The binder, a nanobody, covered a mostly helical surface of a eukaryotic rhamnose mutarotase. Two stretches of the target formed this patch, mixing acidic and basic side chains with leucines, a methionine and a loop tryptophan. Everything said here about binding comes from computed structures, with nothing measured.

Target: MAPKRVCQIIRIKPDRLDEYVHLHANAWPGVLETLEQAHFKNYTIHHYAENNLLIAHFTYVGDDWEGDCQKIAENEETRRWWALTDGMQESLVEGATGSGGEKGWWVDLPEVFHFEGSR

Starting nanobody: QVQLQESGGGLVQPGGSLRLSCAASGDFDSLFFSGWYRQSPGKQRELVATISKKGHIDHVYSVKGRFTISRENAKNAWYLQMNSLKPEDTGVYYCHAILDDFKESWGQGTQVTVSS

In silico complex, binder last:
């Protein structure tokens, strides 16, 4: 199955940015292991201050996207992590309740260009 | 090393109140997050309330308006005032903290039982 490139955005509450950055600089081992077991590669989060945006990007190399996302959402350490980070963020999804919610939390952006490069 | 000590659990009738206390001791400078989780029988541990170093508070929806988290910085202590208790609030309540190392710290848990 071809790799899935994912790009997502959400707003950060500007007075929570320092907490968010410090927490991610010290990400919990179980959270990182859960991402690894879900086949997430090259996970980065960038910040655009003018619009208070967080931009997440990663490559998914698994073969069961929905199943792997469900395993992430069932992980207890990840749910505790989300309980902290969700409070720092403001979803762009109407009616969203959090990362584990039915409506989602981050907004997925369509890819408009990709260049793999040869070497 | 850091230790978290809970107190204040017990048996109470529906509609009653309890106040949980947690104190952090050991080698650290500040409480980055302070909070309470609970575990009902057969369920995962879930957030009840948390307060950040800057005073930002989050509650799980089912306790909003009934439970209040507060923090006493001079004592490195935080509290959960639980009012209008319901049988569904029964569980083991754990204090939880994120300290200078940004890792989780847990208390041993205190039982809260709401039954007539």
């Amino acid at each position: 199955m071809a790799p899935k490139r994912v790009c997502q955005i959400i707003r950060i509450k500007p007075d929570r940015l320092d907490e968010y950055v410090h927490l991610h600089a010290n990400a919990w081992p179980g959270v990182l292991e859960t991402l690894e077991q879900a086949h997430f590669k090259n996970y980065t989060i960038h910040h655009y201050a003018e619009n208070n945006l967080l931009i997440a990007h990663f490559t998914y190399v698994g073969d069961d996207w929905e199943g792997d996302c469900q395993k992430i959402a069932e992980n207890e350490e990840t749910r505790r992590w989300w309980a902290l980070t969700d409070g720092m963020q403001e979803s762009l999804v109407e009616g969203a309740t959090g990362s584990g919610g039915e409506k989602g939390w981050w907004v997925d952006l369509p890819e408009v260009f990709h260049f793999e490069g040869s070497r | 090393q850091v230790q978290l000590q809970e107190s204040g659990g017990g048996l109470v009738q529906p509609g009653g109140s309890l106040r949980l206390s947690c104190a952090a001791s050991g080698d650290f400078d500040s409480l980055f997050f302070s909070g309470w989780y609970r575990q009902s029988p057969g369920k995962q541990r879930e957030l009840v309330a948390t307060i950040s170093k800057k005073g930002h508070i989050d509650h799980v929806y089912s306790v909003k308006g009934r439970f209040t988290i507060s923090r006493e910085n001079a004592k490195n202590a935080w509290y959960l005032q639980m009012n209008s208790l319901k049988p569904e609030d029964t569980g083991v309540y754990y204090c939880h903290a994120i300290l200078d190392d940004f890792k989780e710290s847990w208390g041993q848990g205190t039982q809260v039982t709401v039954s007539s």

Residues are numbered sequentially along each chain, not by an antibody scheme.

## Round 1

K54Y replaced a CDR2 lysine that hydrogen-bonded to the backbone of target Asp15. E104G removed a CDR3 glutamate that lay against target Trp28 and formed a salt bridge with Arg80, though near the like-charged Glu77. The result was a predicted loss. Tyr54 hydrogen-bonded to target Asp18 and Gly104 to Asn26, but the pose shifted, and binder Phe33 left target Leu84 and Met88. Losing the salt bridge may have loosened that side.

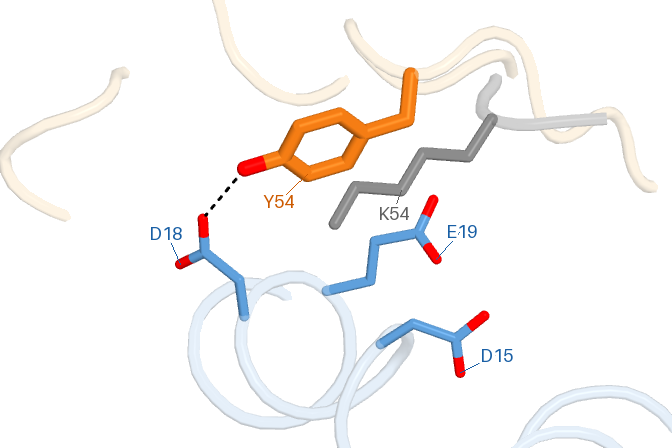
K54Y beside target Asp15, Asp18 and Glu19, with the old side chain gray, the new one orange and target residues blue. Only one of the repeated predictions is pictured each time, with dashes for its possible hydrogen bonds; some don't hold up in repeat predictions, and the text doesn't count them.

## Round 2

S52A removed the CDR2 hydroxyl that hydrogen-bonded to target Glu19. The modelled interface deteriorated. Alanine only grazed target Arg16 and Glu19, suggesting that the hydrogen bond mattered.

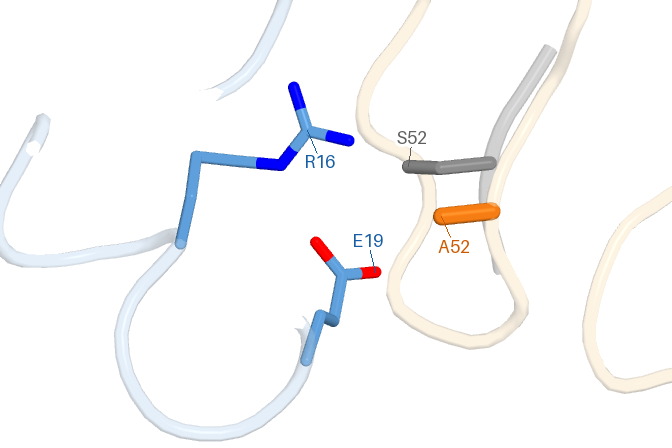
S52A with target Arg16 and Glu19.

## Round 3

H56E changed a CDR2 histidine resting on target Arg16. F102S changed a CDR3 phenylalanine that contacted target His22, Leu23 and Asn26 and made a backbone hydrogen bond to Trp28. A large predicted loss followed, with no reliable placement of the binder. Glu56 may have been repelled by the target's nearby acids, but the changes were not separated.

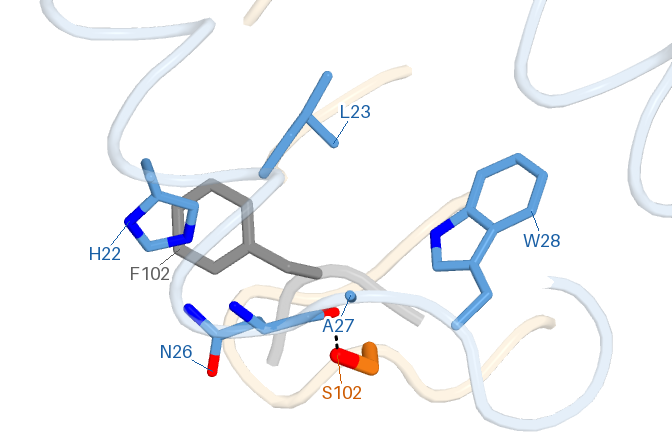
F102S with target His22, Leu23, Asn26, Ala27 and Trp28.

## Round 4

F102G, alone, removed that same ring from target His22, Leu23 and Asn26. The modelled interface improved, making this the incumbent, or best design so far. Glycine kept the backbone bond to target Trp28, while binder Phe32 settled against target His22 and Leu23. The ring had probably crowded that space.

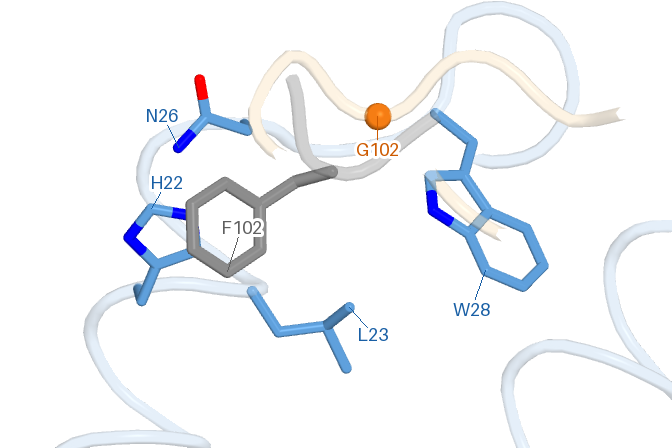
F102G with target His22, Leu23, Asn26 and Trp28.

## Round 5

In CDR3, I98V shortened a side chain touching target Trp28, and D100L replaced an aspartate whose backbone hydrogen-bonded to target His22 and Asn26. The predicted gain was large, and both were carried forward. Valine stayed on Trp28, while leucine kept both bonds and also leaned on His22. Added nonpolar contact may have helped, though neither change was tested alone.

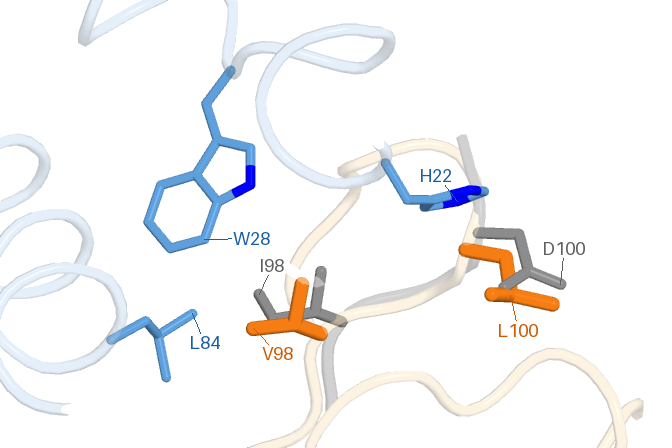
D100L and I98V with target His22, Trp28 and Leu84.

## Round 6

D58R reversed the charge of a CDR2 aspartate paired with target Arg16, and D101E lengthened a CDR3 residue that skimmed target Asn26. The modelled interface deteriorated sharply, leaving no dependable pose. Turning a salt bridge into repulsion was the likelier cause.

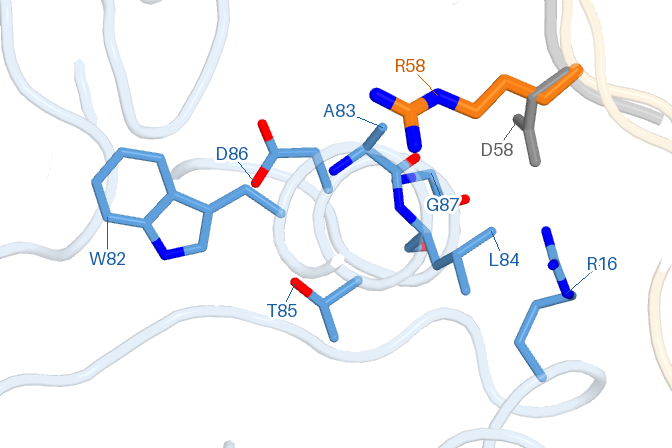
D58R, overlaid on the earlier design's pose, with target Arg16 and Trp82 through Gly87.

## Round 7

V98I restored isoleucine against target Trp28, and D101N neutralized the aspartate at the edge of target Asn26. Together they brought a predicted loss. Their own contacts were unchanged, but binder Gly102 and Glu104 lost their contacts with Trp28. The larger isoleucine may have nudged the loop away.

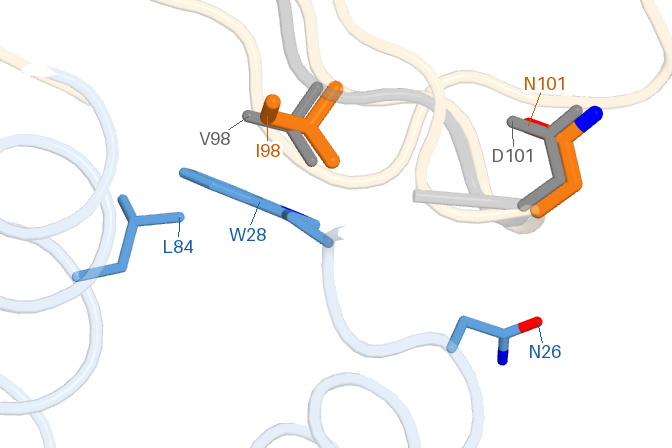
V98I and D101N with target Asn26, Trp28 and Leu84.

## Round 8

G102F returned a ring to the position whose backbone bonded to target Trp28, while K103G removed a CDR3 lysine with no lasting target contact. The modelled interface deteriorated. Phe102 made no stable contact and Gly103 merely brushed Trp28, consistent with a ring fitting poorly at 102.

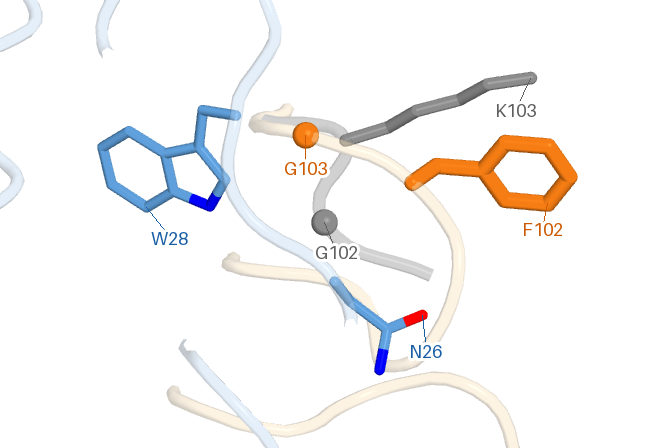
G102F and K103G with target Asn26 and Trp28.

## Round 9

K54N replaced the lysine lying along target Glu19, and G102W enlarged the glycine bonded to target Trp28. This pair produced a large predicted loss. Asn54 hydrogen-bonded to Glu19, and Trp102 kept the backbone bond while touching target Asn26, Trp28 and Pro29. However, binder Leu100 lost its bond to Asn26. Loop distortion or the missing positive charge could have outweighed the new contacts.

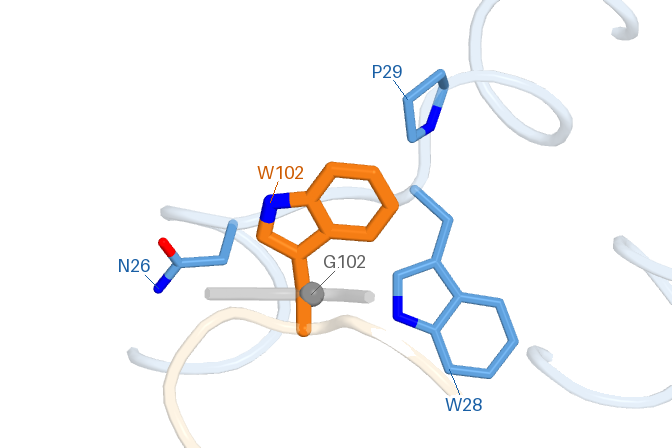
G102W with target Asn26, Trp28 and Pro29.

## Round 10

S52T added a methyl to the serine bonded to target Glu19, and L100D restored aspartate where leucine contacted target His22 and Asn26. The modelled interface deteriorated markedly. Both new residues kept the hydrogen bonds, although binder His56 left target Asp15 and binder Glu104 lost its packing against target Arg80. These small shifts did little to explain so large a drop.

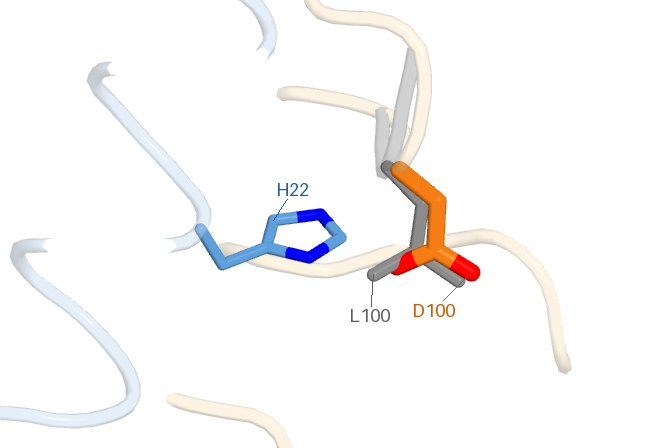
L100D with target His22.

## Round 11

F33H changed the CDR1 phenylalanine covering target Leu84 and Met88, and S52N changed the serine bonded to target Glu19. The predicted loss was large. Both new residues hydrogen-bonded to Glu19, but His33 no longer reached Met88. The polar ring probably suited that hydrophobic patch less, and asparagine may have crowded position 52.

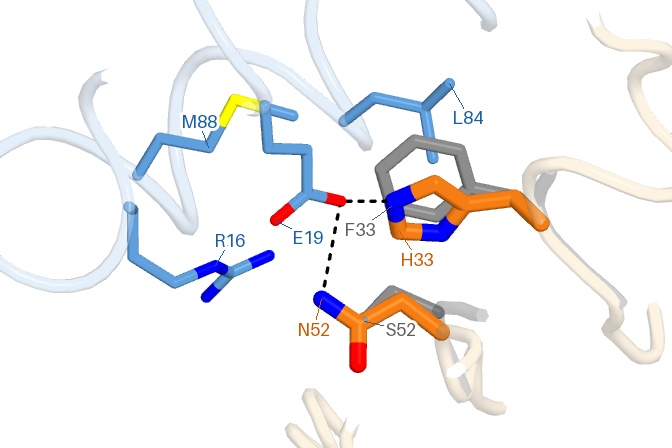
F33H and S52N with target Arg16, Glu19, Leu84 and Met88.

## Round 12

D58K alone replaced the aspartate paired with target Arg16. It caused a large predicted loss, and no trustworthy pose emerged. As in round 6, a positive side chain facing arginine was presumably repelled.

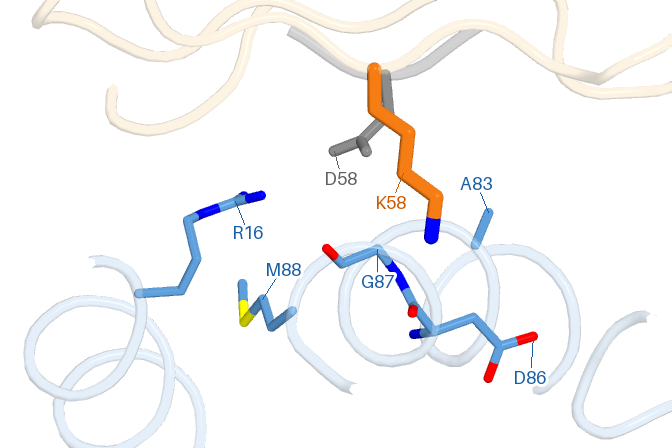
D58K, overlaid on the earlier design's pose, with target Arg16, Ala83, Asp86, Gly87 and Met88.

## Round 13

L100I reshaped the residue contacting target His22 and Asn26, and G102N added an amide where glycine bonded to target Trp28. The modelled interface improved, and this became the incumbent. Ile100 held His22 but lost the bond to Asn26. Asn102 kept the Trp28 bond and added hydrogen bonds to the backbone of target His22, Leu23 and Asn26. A compact amide plausibly suited these exposed backbone groups, though its effect was not isolated.

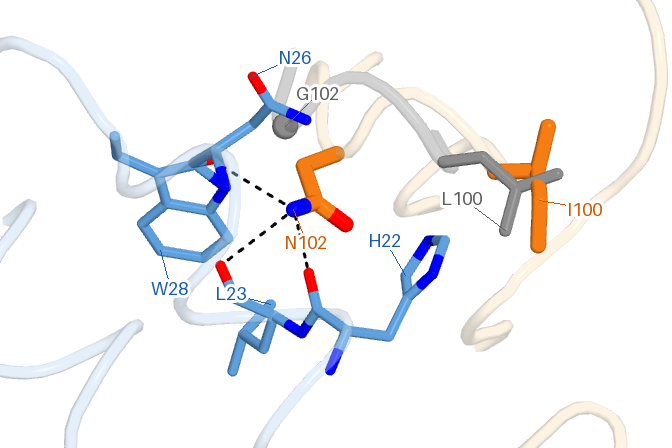
G102N and L100I with target His22, Leu23, Asn26 and Trp28.

## Round 14

S52T again altered the serine bonded to target Glu19, now with H56R at the histidine against target Asp15 and Arg16. A large predicted loss resulted. Thr52 scarcely reached Glu19. Arg56 formed a salt bridge with it but sat near the like-charged Arg16, and binder Lys54 lost its bonds to target Asp15 and Asp18. The larger residues probably disrupted CDR2's fit.

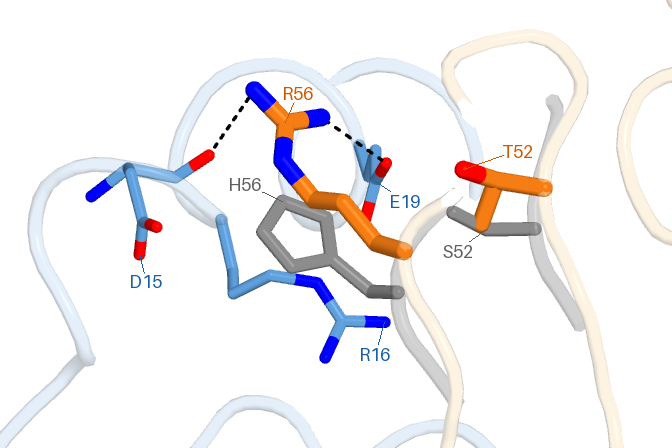
H56R and S52T with target Asp15, Arg16 and Glu19.

## Round 15

S52R alone put a long, positive side chain in place of the serine bonded to target Glu19. The modelled interface deteriorated greatly. Arginine formed a salt bridge with Glu19 but approached target Arg16, while binder Lys54 lost its contacts with target Asp15, Asp18 and Glu19. One new ion pair apparently could not repay that disruption.

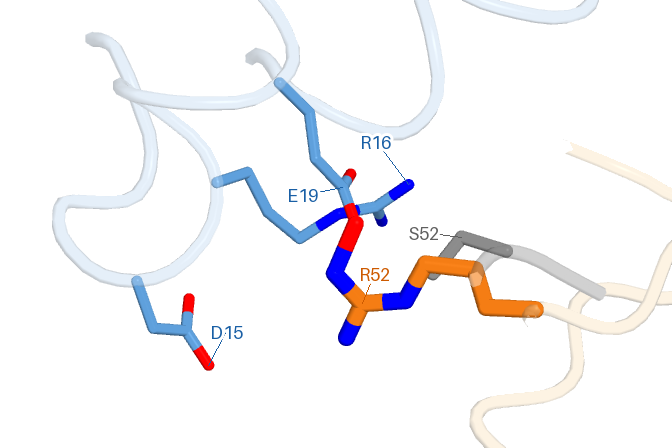
S52R with target Asp15, Arg16 and Glu19.

## Round 16

F32L shrank the CDR1 ring lying over target Glu19, His22 and Leu23, while S52R again replaced Glu19's serine partner. The outcome was a large predicted loss. Leu32 only grazed His22. Arg52 paired with target Asp15 and Glu19, but again neighboured Arg16, and binder Lys54 lost its bonds. Since S52R alone had fared similarly, the cost of F32L remained uncertain.

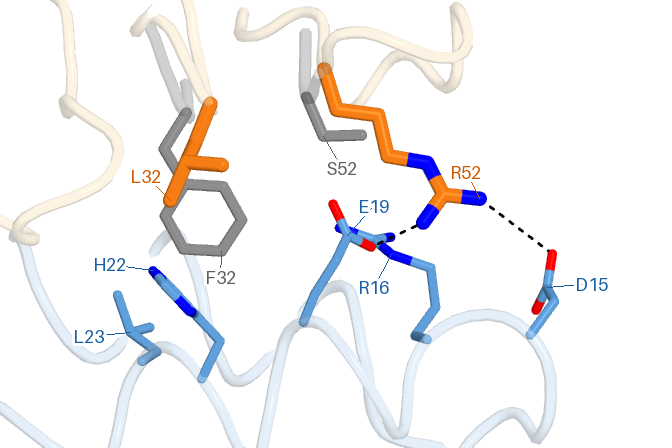
S52R and F32L with target Asp15, Arg16, Glu19, His22 and Leu23.

## What the predictions favor

The best design came from round 13. It differed from the start by I98V, D100I and F102N, a large predicted gain with a confidently modelled interface.

Final nanobody: QVQLQESGGGLVQPGGSLRLSCAASGDFDSLFFSGWYRQSPGKQRELVATISKKGHIDHVYSVKGRFTISRENAKNAWYLQMNSLKPEDTGVYYCHAVLIDNKESWGQGTQVTVSS

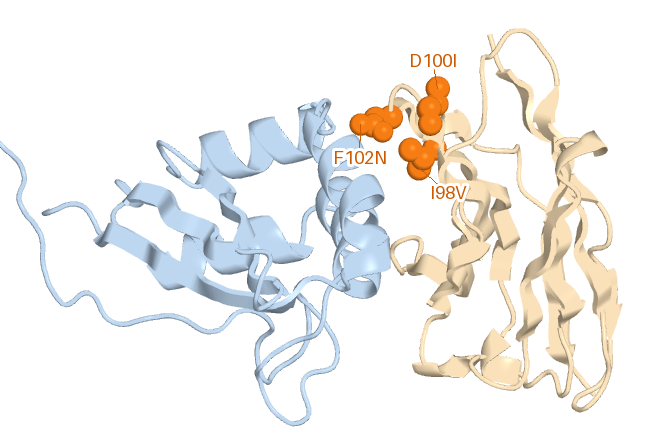
The whole final complex, with the target pale blue, the binder pale orange and side chains differing from the start as orange spheres.

In CDR2, the predictions favored Asp58 opposite target Arg16 and the small hydroxyl of Ser52 at target Glu19, where every substitution accompanied a loss. Binder Lys54 and His56 complemented the neighbouring stretch from target Asp15 to Glu19.

In CDR3, they favored valine at 98 against target Trp28, a branched nonpolar residue at 100 against target His22, and glycine or asparagine at 102, preserving the backbone bond to Trp28.

The best design also kept Phe32 on target His22 and Leu23, Phe33 on target Leu84 and Met88, and Glu104 paired with target Arg80, though none was changed alone. Framework Tyr37 and Trp106 against target Arg80 went untested.

The predictions disfavored positive charge at 58, anything larger than serine at 52, and aromatic bulk at 102. New contacts often failed to pay when neighbouring residues lost theirs.